Client: The target is a DUF2089 domain-containing protein from unclassified Chloroflexota: MVNPVIGRCPICHESLRVVRLECESCGTRLEGTFTLGRFQSLAADQLEFLETFIRARGNFKDVERELGISYPTVRSRLDAVIRALGFPSQVEPDRETERRKEILRELAEGKIAPDDAATLLEAE

The starting binder is: SRRKRRAERLLIAVMRKNGISPRSARLIVRAINRATLAQFKKIIAGALARMDENGASRRDLVLALRMGITIFRQQ

Folding the sequences together gives this model.
Amino acid sequence: MVNPVIGRCPICHESLRVVRLECESCGTRLEGTFTLGRFQSLAADQLEFLETFIRARGNFKDVERELGISYPTVRSRLDAVIRALGFPSQVEPDRETERRKEILRELAEGKIAPDDAATLLEAE
Amino acid sequence: SRRKRRAERLLIAVMRKNGISPRSARLIVRAINRATLAQFKKIIAGALARMDENGASRRDLVLALRMGITIFRQQ
């Protein structure tokens, strides 16, 4: 039984890495520290969206039709994939979104206490 | 305890409302119950970041954080 690899820890959302590879044909085992590449950090629905987008050769109308979603939704999902891959997006994040990301980053890094993070999030 | 169990239920519910699968939501609560403070901060920040990416309201983010704090303090 073979399960798809996941790129993000389901608990803390940090990146996973590979420490062992095995060749299915000859049995060679490689041990070390390997990255999964940026596409493996995508959530399953984001990966499926990306596959659809590529299959449609980037044609928004074909993606709208295939997935049954509106053009603004296709664009929004594409922008989310672009950001998840680590690239700049055409849509500029607003100040509120950037402030929330900073608060959450500082919390994860231990720079602020959880109660203080709650207060800061609430103050928006 | 009764307060802890309520906080667990509320946290799971708000995470599921905001795009976290039922399985992941249960794993997150279990991890909080076993976490050091440093681990808790990473766990809850990650859950909130995921909820935020899915469009969670400020109210839902604060609720999730406060319920996580309750669970962590009563582990």

Consultant: Nothing here is measured; all structures and effects on binding are model predictions.

Client: The first trial makes p.Lys42Met and p.Gly46Tyr in binder helix 3, and p.Val62Leu and p.Arg66Lys in helix 4. The first two positions only graze the target; Val62 touches its Leu121 and Glu122, and Arg66 touches Ala118 and salt-bridges Glu122. How would you describe the predicted impact on binding?

Consultant: Negative, most likely. Lys66 keeps the bridge, but the binder shifts and its Arg58 leaves target Leu121 and Glu122, perhaps outweighing the new packing by Met42 and Leu62.

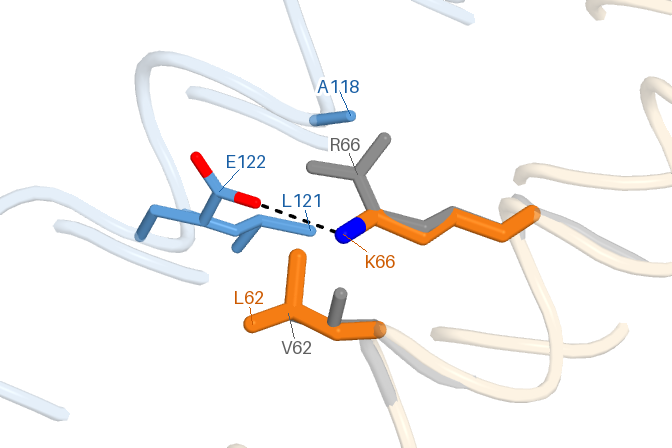
p.Val62Leu and p.Arg66Lys near Ala118, Leu121 and Glu122, old binder overlaid on the new pose, with old side chains gray, new orange and target residues blue. Throughout, dashed lines are the polar contacts of just the one model drawn; the text counts only contacts that most of the models share.

Client: Should I prioritize p.Leu48Val with p.Arg66His? Leu48, in helix 3, rests on target Leu104.

Consultant: No, predicted binding falls. Val48 still reaches Leu104, but His66 offers Glu122 only a hydrogen bond, probably a poor substitute for a salt bridge.

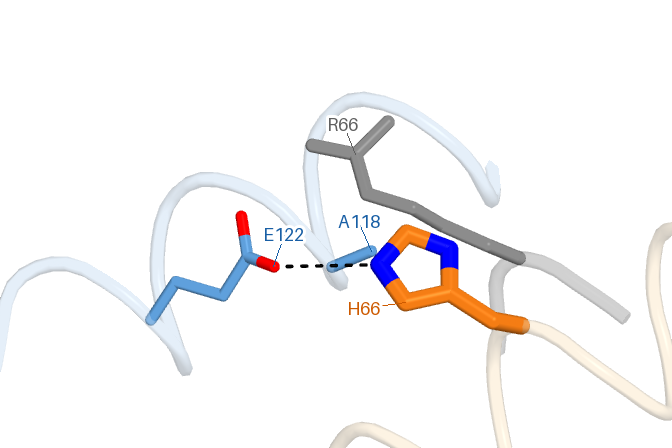
p.Arg66His beside target Ala118 and Glu122.

Client: Would p.Ala45Phe with p.Leu65Val be expected to raise or lower binding? Ala45, in helix 3, meets target Leu107 and Ala108; Leu65, in helix 4, meets Ala117 and Ala118.

Consultant: Lower it sharply, most likely, with no reliable pose. Phenylalanine may crowd its site, and valine may underfill its own.

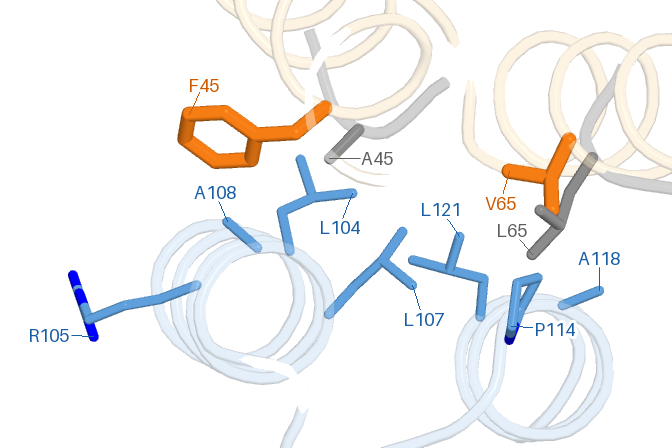
p.Ala45Phe and p.Leu65Val around target Leu107, Ala108 and Ala118.

Client: In helix 3, Lys41 lies against target Leu107 and Pro114, and Asp52 salt-bridges Arg100. Is a variant with p.Lys41Gln and p.Asp52Val predicted to hold on more tightly?

Consultant: The prediction is yes, making it the current lead. Gln41 keeps its packing and hydrogen-bonds to the target's Ile112 backbone. Val52 trades the bridge for packing on Arg100 and Lys101, whose long stems can suit a nonpolar neighbor. Either swap could be responsible.

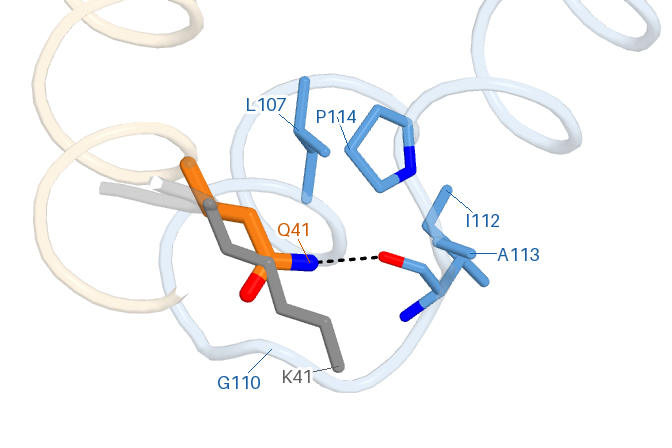
p.Lys41Gln near target Leu107, Ile112 and Pro114.

Client: What impact do p.Glu53Tyr and p.Arg58Lys have? Glu53, in helix 3, bridges target Arg83 and Lys101. Arg58, in helix 4, touches Leu121, Glu122 and Glu124, bonding to Glu124's backbone.

Consultant: Negligible, most likely, so neither is kept. Tyr53 packs on target Asp45, Gln46 and Ala80, and Lys58 bonds to Glu122's backbone, plausibly offsetting the losses.

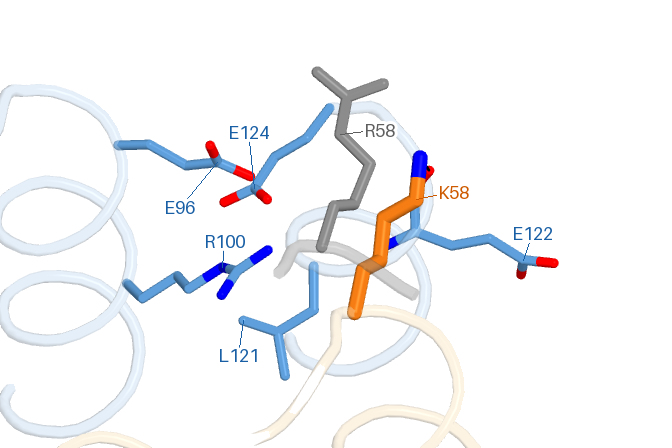
p.Arg58Lys beside target Leu121, Glu122 and Glu124.

Client: Should I prioritize p.Gly19Pro with p.Leu65Arg? Gly19, in a loop, brushes target Asp45 and Arg77; Leu65 covers Ala117 and Ala118.

Consultant: No, expected binding plunges, and no dependable pose emerges. Burying a charge against alanines is probably costly, and proline may strain the loop.

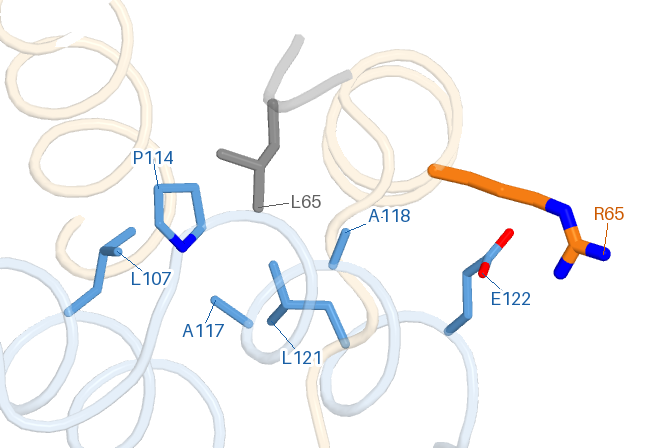
p.Leu65Arg overlaid on the current lead's pose, near target Ala117 and Ala118.

Client: Which way would p.Leu48Ser and p.Arg66Asp move predicted binding? They replace the partners of target Leu104 and Glu122.

Consultant: Down, most likely. Ser48 still touches Leu104 but offers less nonpolar surface, while Asp66 cannot pair with the acidic Glu122. Both plausibly hurt.

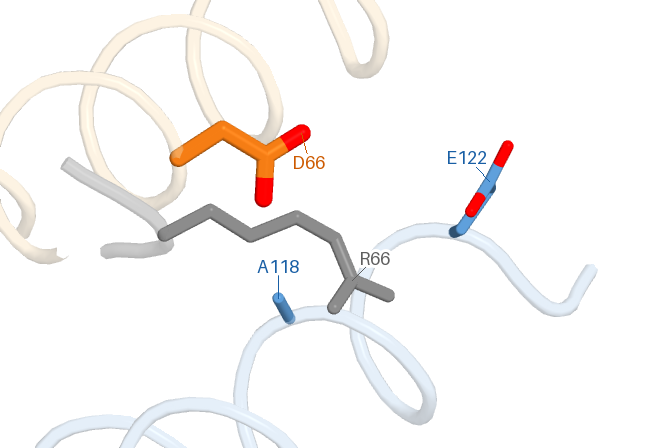
p.Arg66Asp beside target Ala118 and Glu122.

Client: Does combining p.Lys42Ile, p.Arg58Val, p.Val62Arg and p.Arg66His tighten the predicted grip? Lys42 skims target Cys12 and Ala108; the others line the stretch from Ala118 to Glu124.

Consultant: No, the modelled grip loosens greatly. Arg62 takes over the Glu122 bridge, but Ile42, Val58 and His66 hardly reach the target. One relocated charge apparently cannot replace two long arginines.

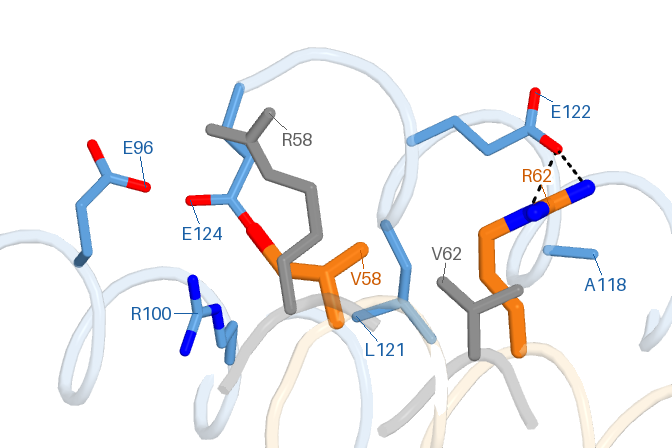
p.Arg58Val and p.Val62Arg near target Leu121, Glu122 and Glu124.

Client: How would you rate p.Arg58Asp with p.Arg66Thr? Both arginines contact target Glu122.

Consultant: Strongly negative, most likely. Asp58 bridges target Arg100 but sits near the like-charged Glu96, and Thr66 makes no lasting contact. This acidic patch seems to prefer long, positive side chains.

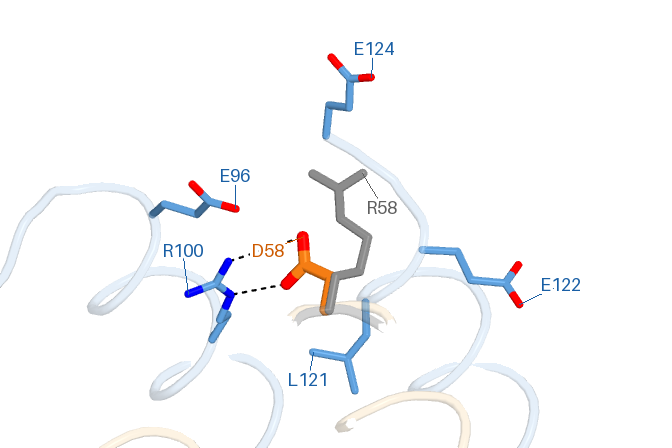
p.Arg58Asp among target Glu96, Arg100 and Glu124.

Client: Should I prioritize p.Lys42Trp with p.Ala45Met? Lys42 grazes target Ala108, and Ala45 sits against it.

Consultant: No, predicted binding drops steeply, with no trustworthy pose. Added bulk may hold helix 3 off the target.

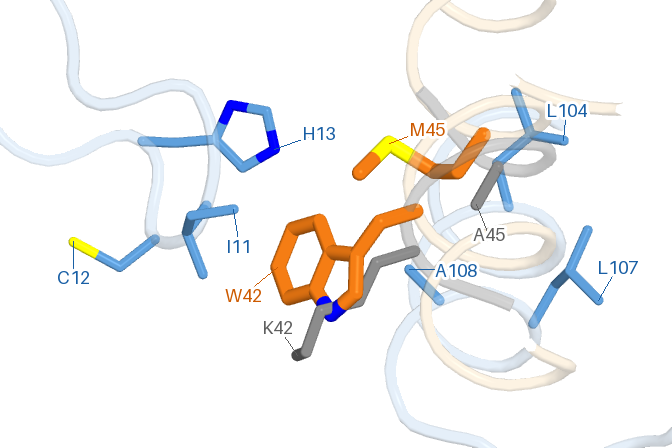
p.Lys42Trp and p.Ala45Met near target Cys12, Leu107 and Ala108.

Client: Would p.Asn54Thr with p.Leu65Phe be predicted to raise or lower binding? Asn54, in helix 3, brushes target Asp45 and Arg77; Leu65 rests on Ala117 and Ala118.

Consultant: Lower it greatly, most likely. Thr54 loses contact, while Phe65 adds target Leu107, Pro114 and Leu121. Those contacts don't explain the drop, though binder Ile69 leaves target Asp115, suggesting the ring disturbs the fit.

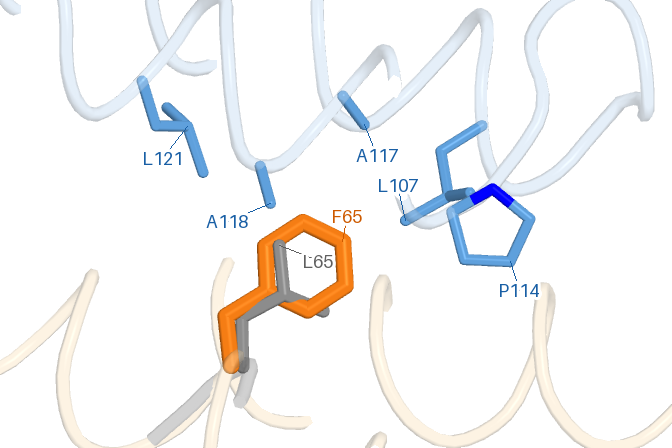
p.Leu65Phe among target Leu107, Pro114, Ala117, Ala118 and Leu121.

Client: In helix 3, Ile43 touches target Ile11, and Arg50 bridges Asp45. Do p.Ile43Val and p.Arg50Met tighten the modelled hold?

Consultant: Seemingly not; the predicted grip stays similar, and neither is kept. Val43 still touches Ile11, and Met50 packs on target His13, so the bridge looks replaceable.

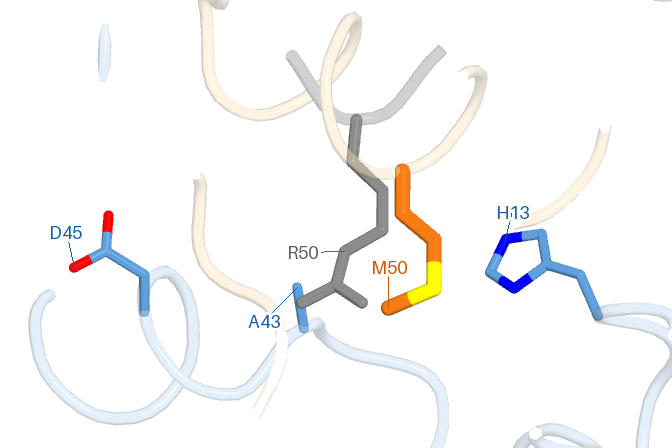
p.Arg50Met near target His13 and Asp45.

Client: What is the impact of p.Leu37Ala, p.Ala49Thr, p.Val52Tyr and p.Glu53Gln, all in helix 3? Leu37 touches target Pro114, Ala49 grazes Leu104, Val52 meets Arg100 and Lys101, and Glu53 bridges Arg83 and Lys101.

Consultant: Very negative, most likely. Tyr52 adds target Thr97 and Leu104, and Thr49 changes little, but Ala37 and Gln53 disengage. Losing contacts at both ends of the helix may outweigh the gain.

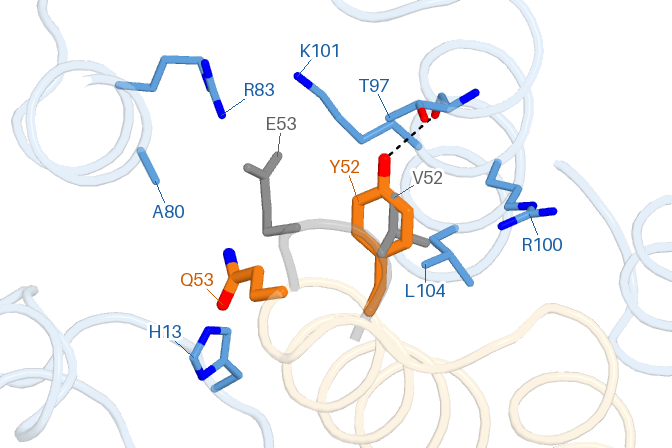
p.Val52Tyr and p.Glu53Gln near target Arg83, Thr97, Arg100 and Lys101.

Client: Should I prioritize p.Val52Thr, p.Ala56Val, p.Arg58Gln and p.Arg66Glu together? Val52 touches target Arg100 and Lys101, loop residue Ala56 bonds to Arg100 through its backbone, and both arginines contact Glu122.

Consultant: No, expected binding falls. Val56 keeps its bond and Gln58 bonds to the target backbone, but Thr52 loses Lys101, and Glu66 probably repels the nearby Glu122.

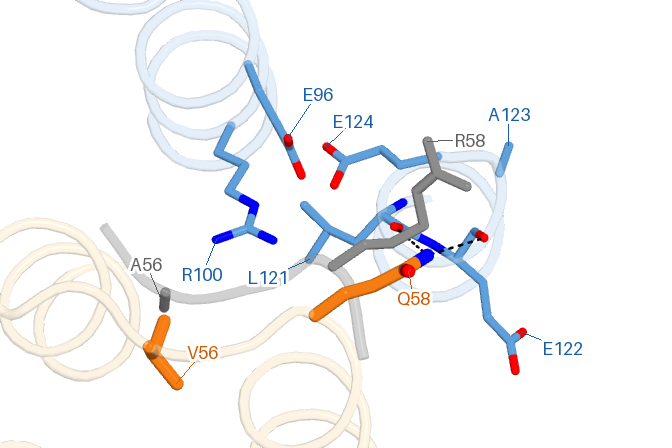
p.Ala56Val and p.Arg58Gln near target Arg100, Leu121 and Glu122.

Client: Which way would p.Gln41Glu, p.Leu48Arg, p.Ala56Gly and p.Arg66Tyr move computed binding? The old residues engage target Ile112, Leu104, Arg100 and Glu122, respectively.

Consultant: Far down, most likely, with no credible pose. Glutamate cannot donate a hydrogen bond as glutamine does, and arginine suits Leu104 poorly, but blame can't be apportioned.

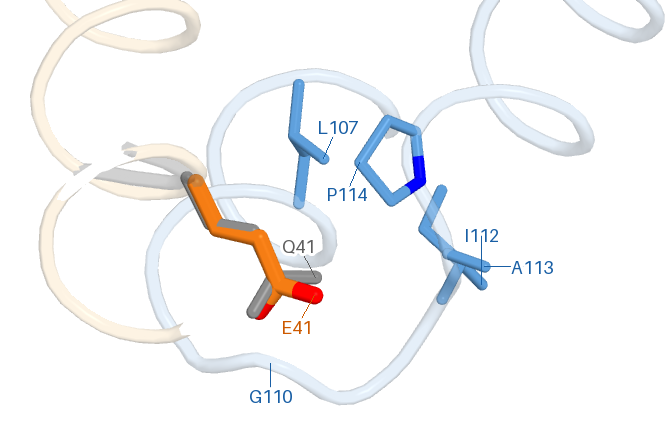
p.Gln41Glu overlaid on the current lead's pose, near target Leu107, Ile112 and Pro114.

Client: Are p.Leu27Gln, p.Ala49Leu, p.Glu53Asp and p.Gln74Asn expected to tighten the hold? Leu27, in helix 2, and Gln74, in helix 4, lack stable contacts. Ala49 grazes target Leu104; Glu53 bridges Arg83 and Lys101.

Consultant: Seemingly yes, in the model, so this becomes the current lead. Leu49 packs on Lys101 and Leu104, plausibly filling a gap. Asp53 loses Arg83 but keeps Lys101, and its backbone bonds to target Ser76. Gln27 and Asn74 stay unengaged. No swap can take sole credit.

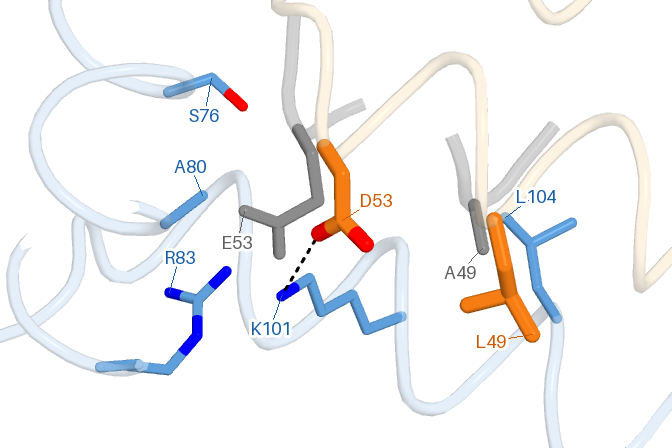
p.Ala49Leu and p.Glu53Asp near target Ser76, Lys101 and Leu104.

Client: How would you rate p.Val52Ala, p.Asn54Phe, p.Ser57Met and p.Leu65Arg? Val52 now touches target Lys101, Asn54 skims Thr73, Ser76 and Arg77, loop residue Ser57 is unengaged, and Leu65 covers Ala117 and Ala118.

Consultant: Heavily negative, most likely, and the pose is uncertain. Arginine at the nonpolar position 65 is again a suspect.

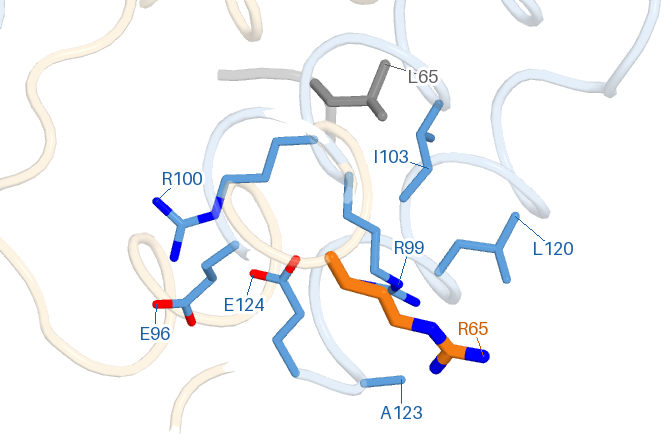
p.Leu65Arg overlaid on the current lead's pose, with target Arg100, Ile103 and Leu120.

Client: Should I prioritize p.Ala45Arg with p.Arg73Met? Ala45 meets target Leu107 and Ala108; Arg73, in helix 4, bridges Asp115.

Consultant: No, predicted binding falls sharply. Arg45 bridges target Glu14, but Met73 disengages, binder Gln41 loses Ile112 and Pro114, and Leu49 loses Leu104. Bulk at 45 may pry helix 3 away.

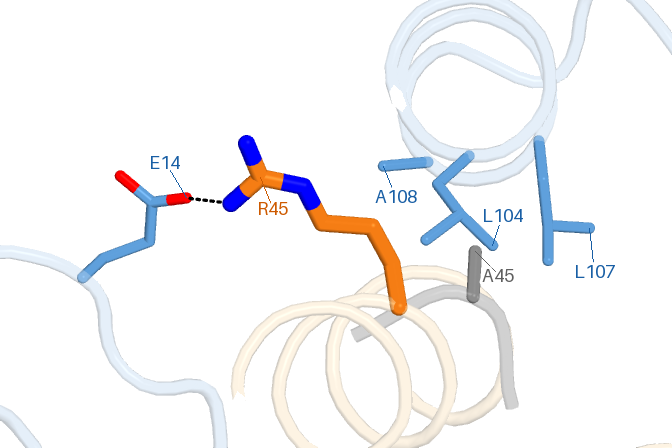
p.Ala45Arg near target Glu14, Leu104, Leu107 and Ala108.

Client: Would p.Asn54Gln with p.Leu65Arg be expected to raise or lower binding? Asn54 only skims the target around Ser76; Leu65 packs on its Ala117 and Ala118.

Consultant: Lower it steeply, most likely, with no reliable pose. The swap at 54 is mild, so suspicion falls on Arg65.

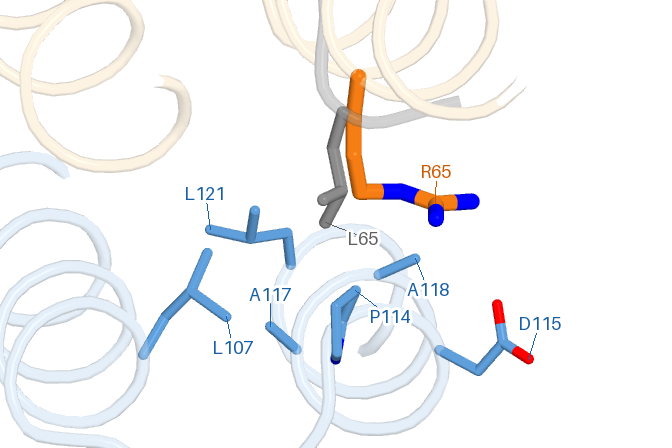
p.Leu65Arg near target Pro114, Ala117, Ala118 and Leu121.

Client: Which design is best overall?

Consultant: The current lead, carrying p.Leu27Gln, p.Lys41Gln, p.Ala49Leu, p.Asp52Val, p.Glu53Asp and p.Gln74Asn, has a confidently modelled interface and far better predicted binding than the start: SRRKRRAERLLIAVMRKNGISPRSARQIVRAINRATLAQFQKIIAGALLRMVDNGASRRDLVLALRMGITIFRNQ

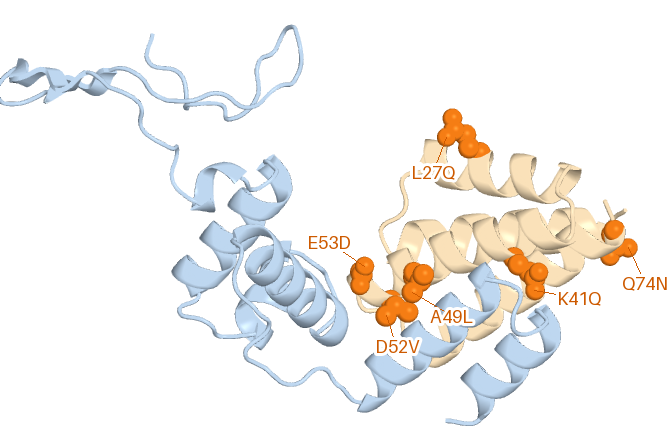
The final complex, target pale blue and binder pale orange, with changed side chains as orange spheres.

Client: What does this target want from a binder?

Consultant: The predictions favor a snug nonpolar core on helices 3 and 4: Leu37 and Phe40 on target Pro114, a small Ala45 against Leu107 and Ala108, Leu48 and Leu49 on Leu104, Val52 on Lys101, Val62 on Leu121, and Leu65 over Ala117 and Ala118.

Around it, they favor Gln41 bonding to the target's Ile112 backbone, an acidic residue at 53 for Lys101, and long positive side chains at 58, 66 and 73 for Glu124, Glu122 and Asp115.

They disfavor bulk at 45, charge or a size change at 65, smaller or polar residues at 48, and replacing Arg66, even with lysine. Since swaps always come in groups, each preference is an inference.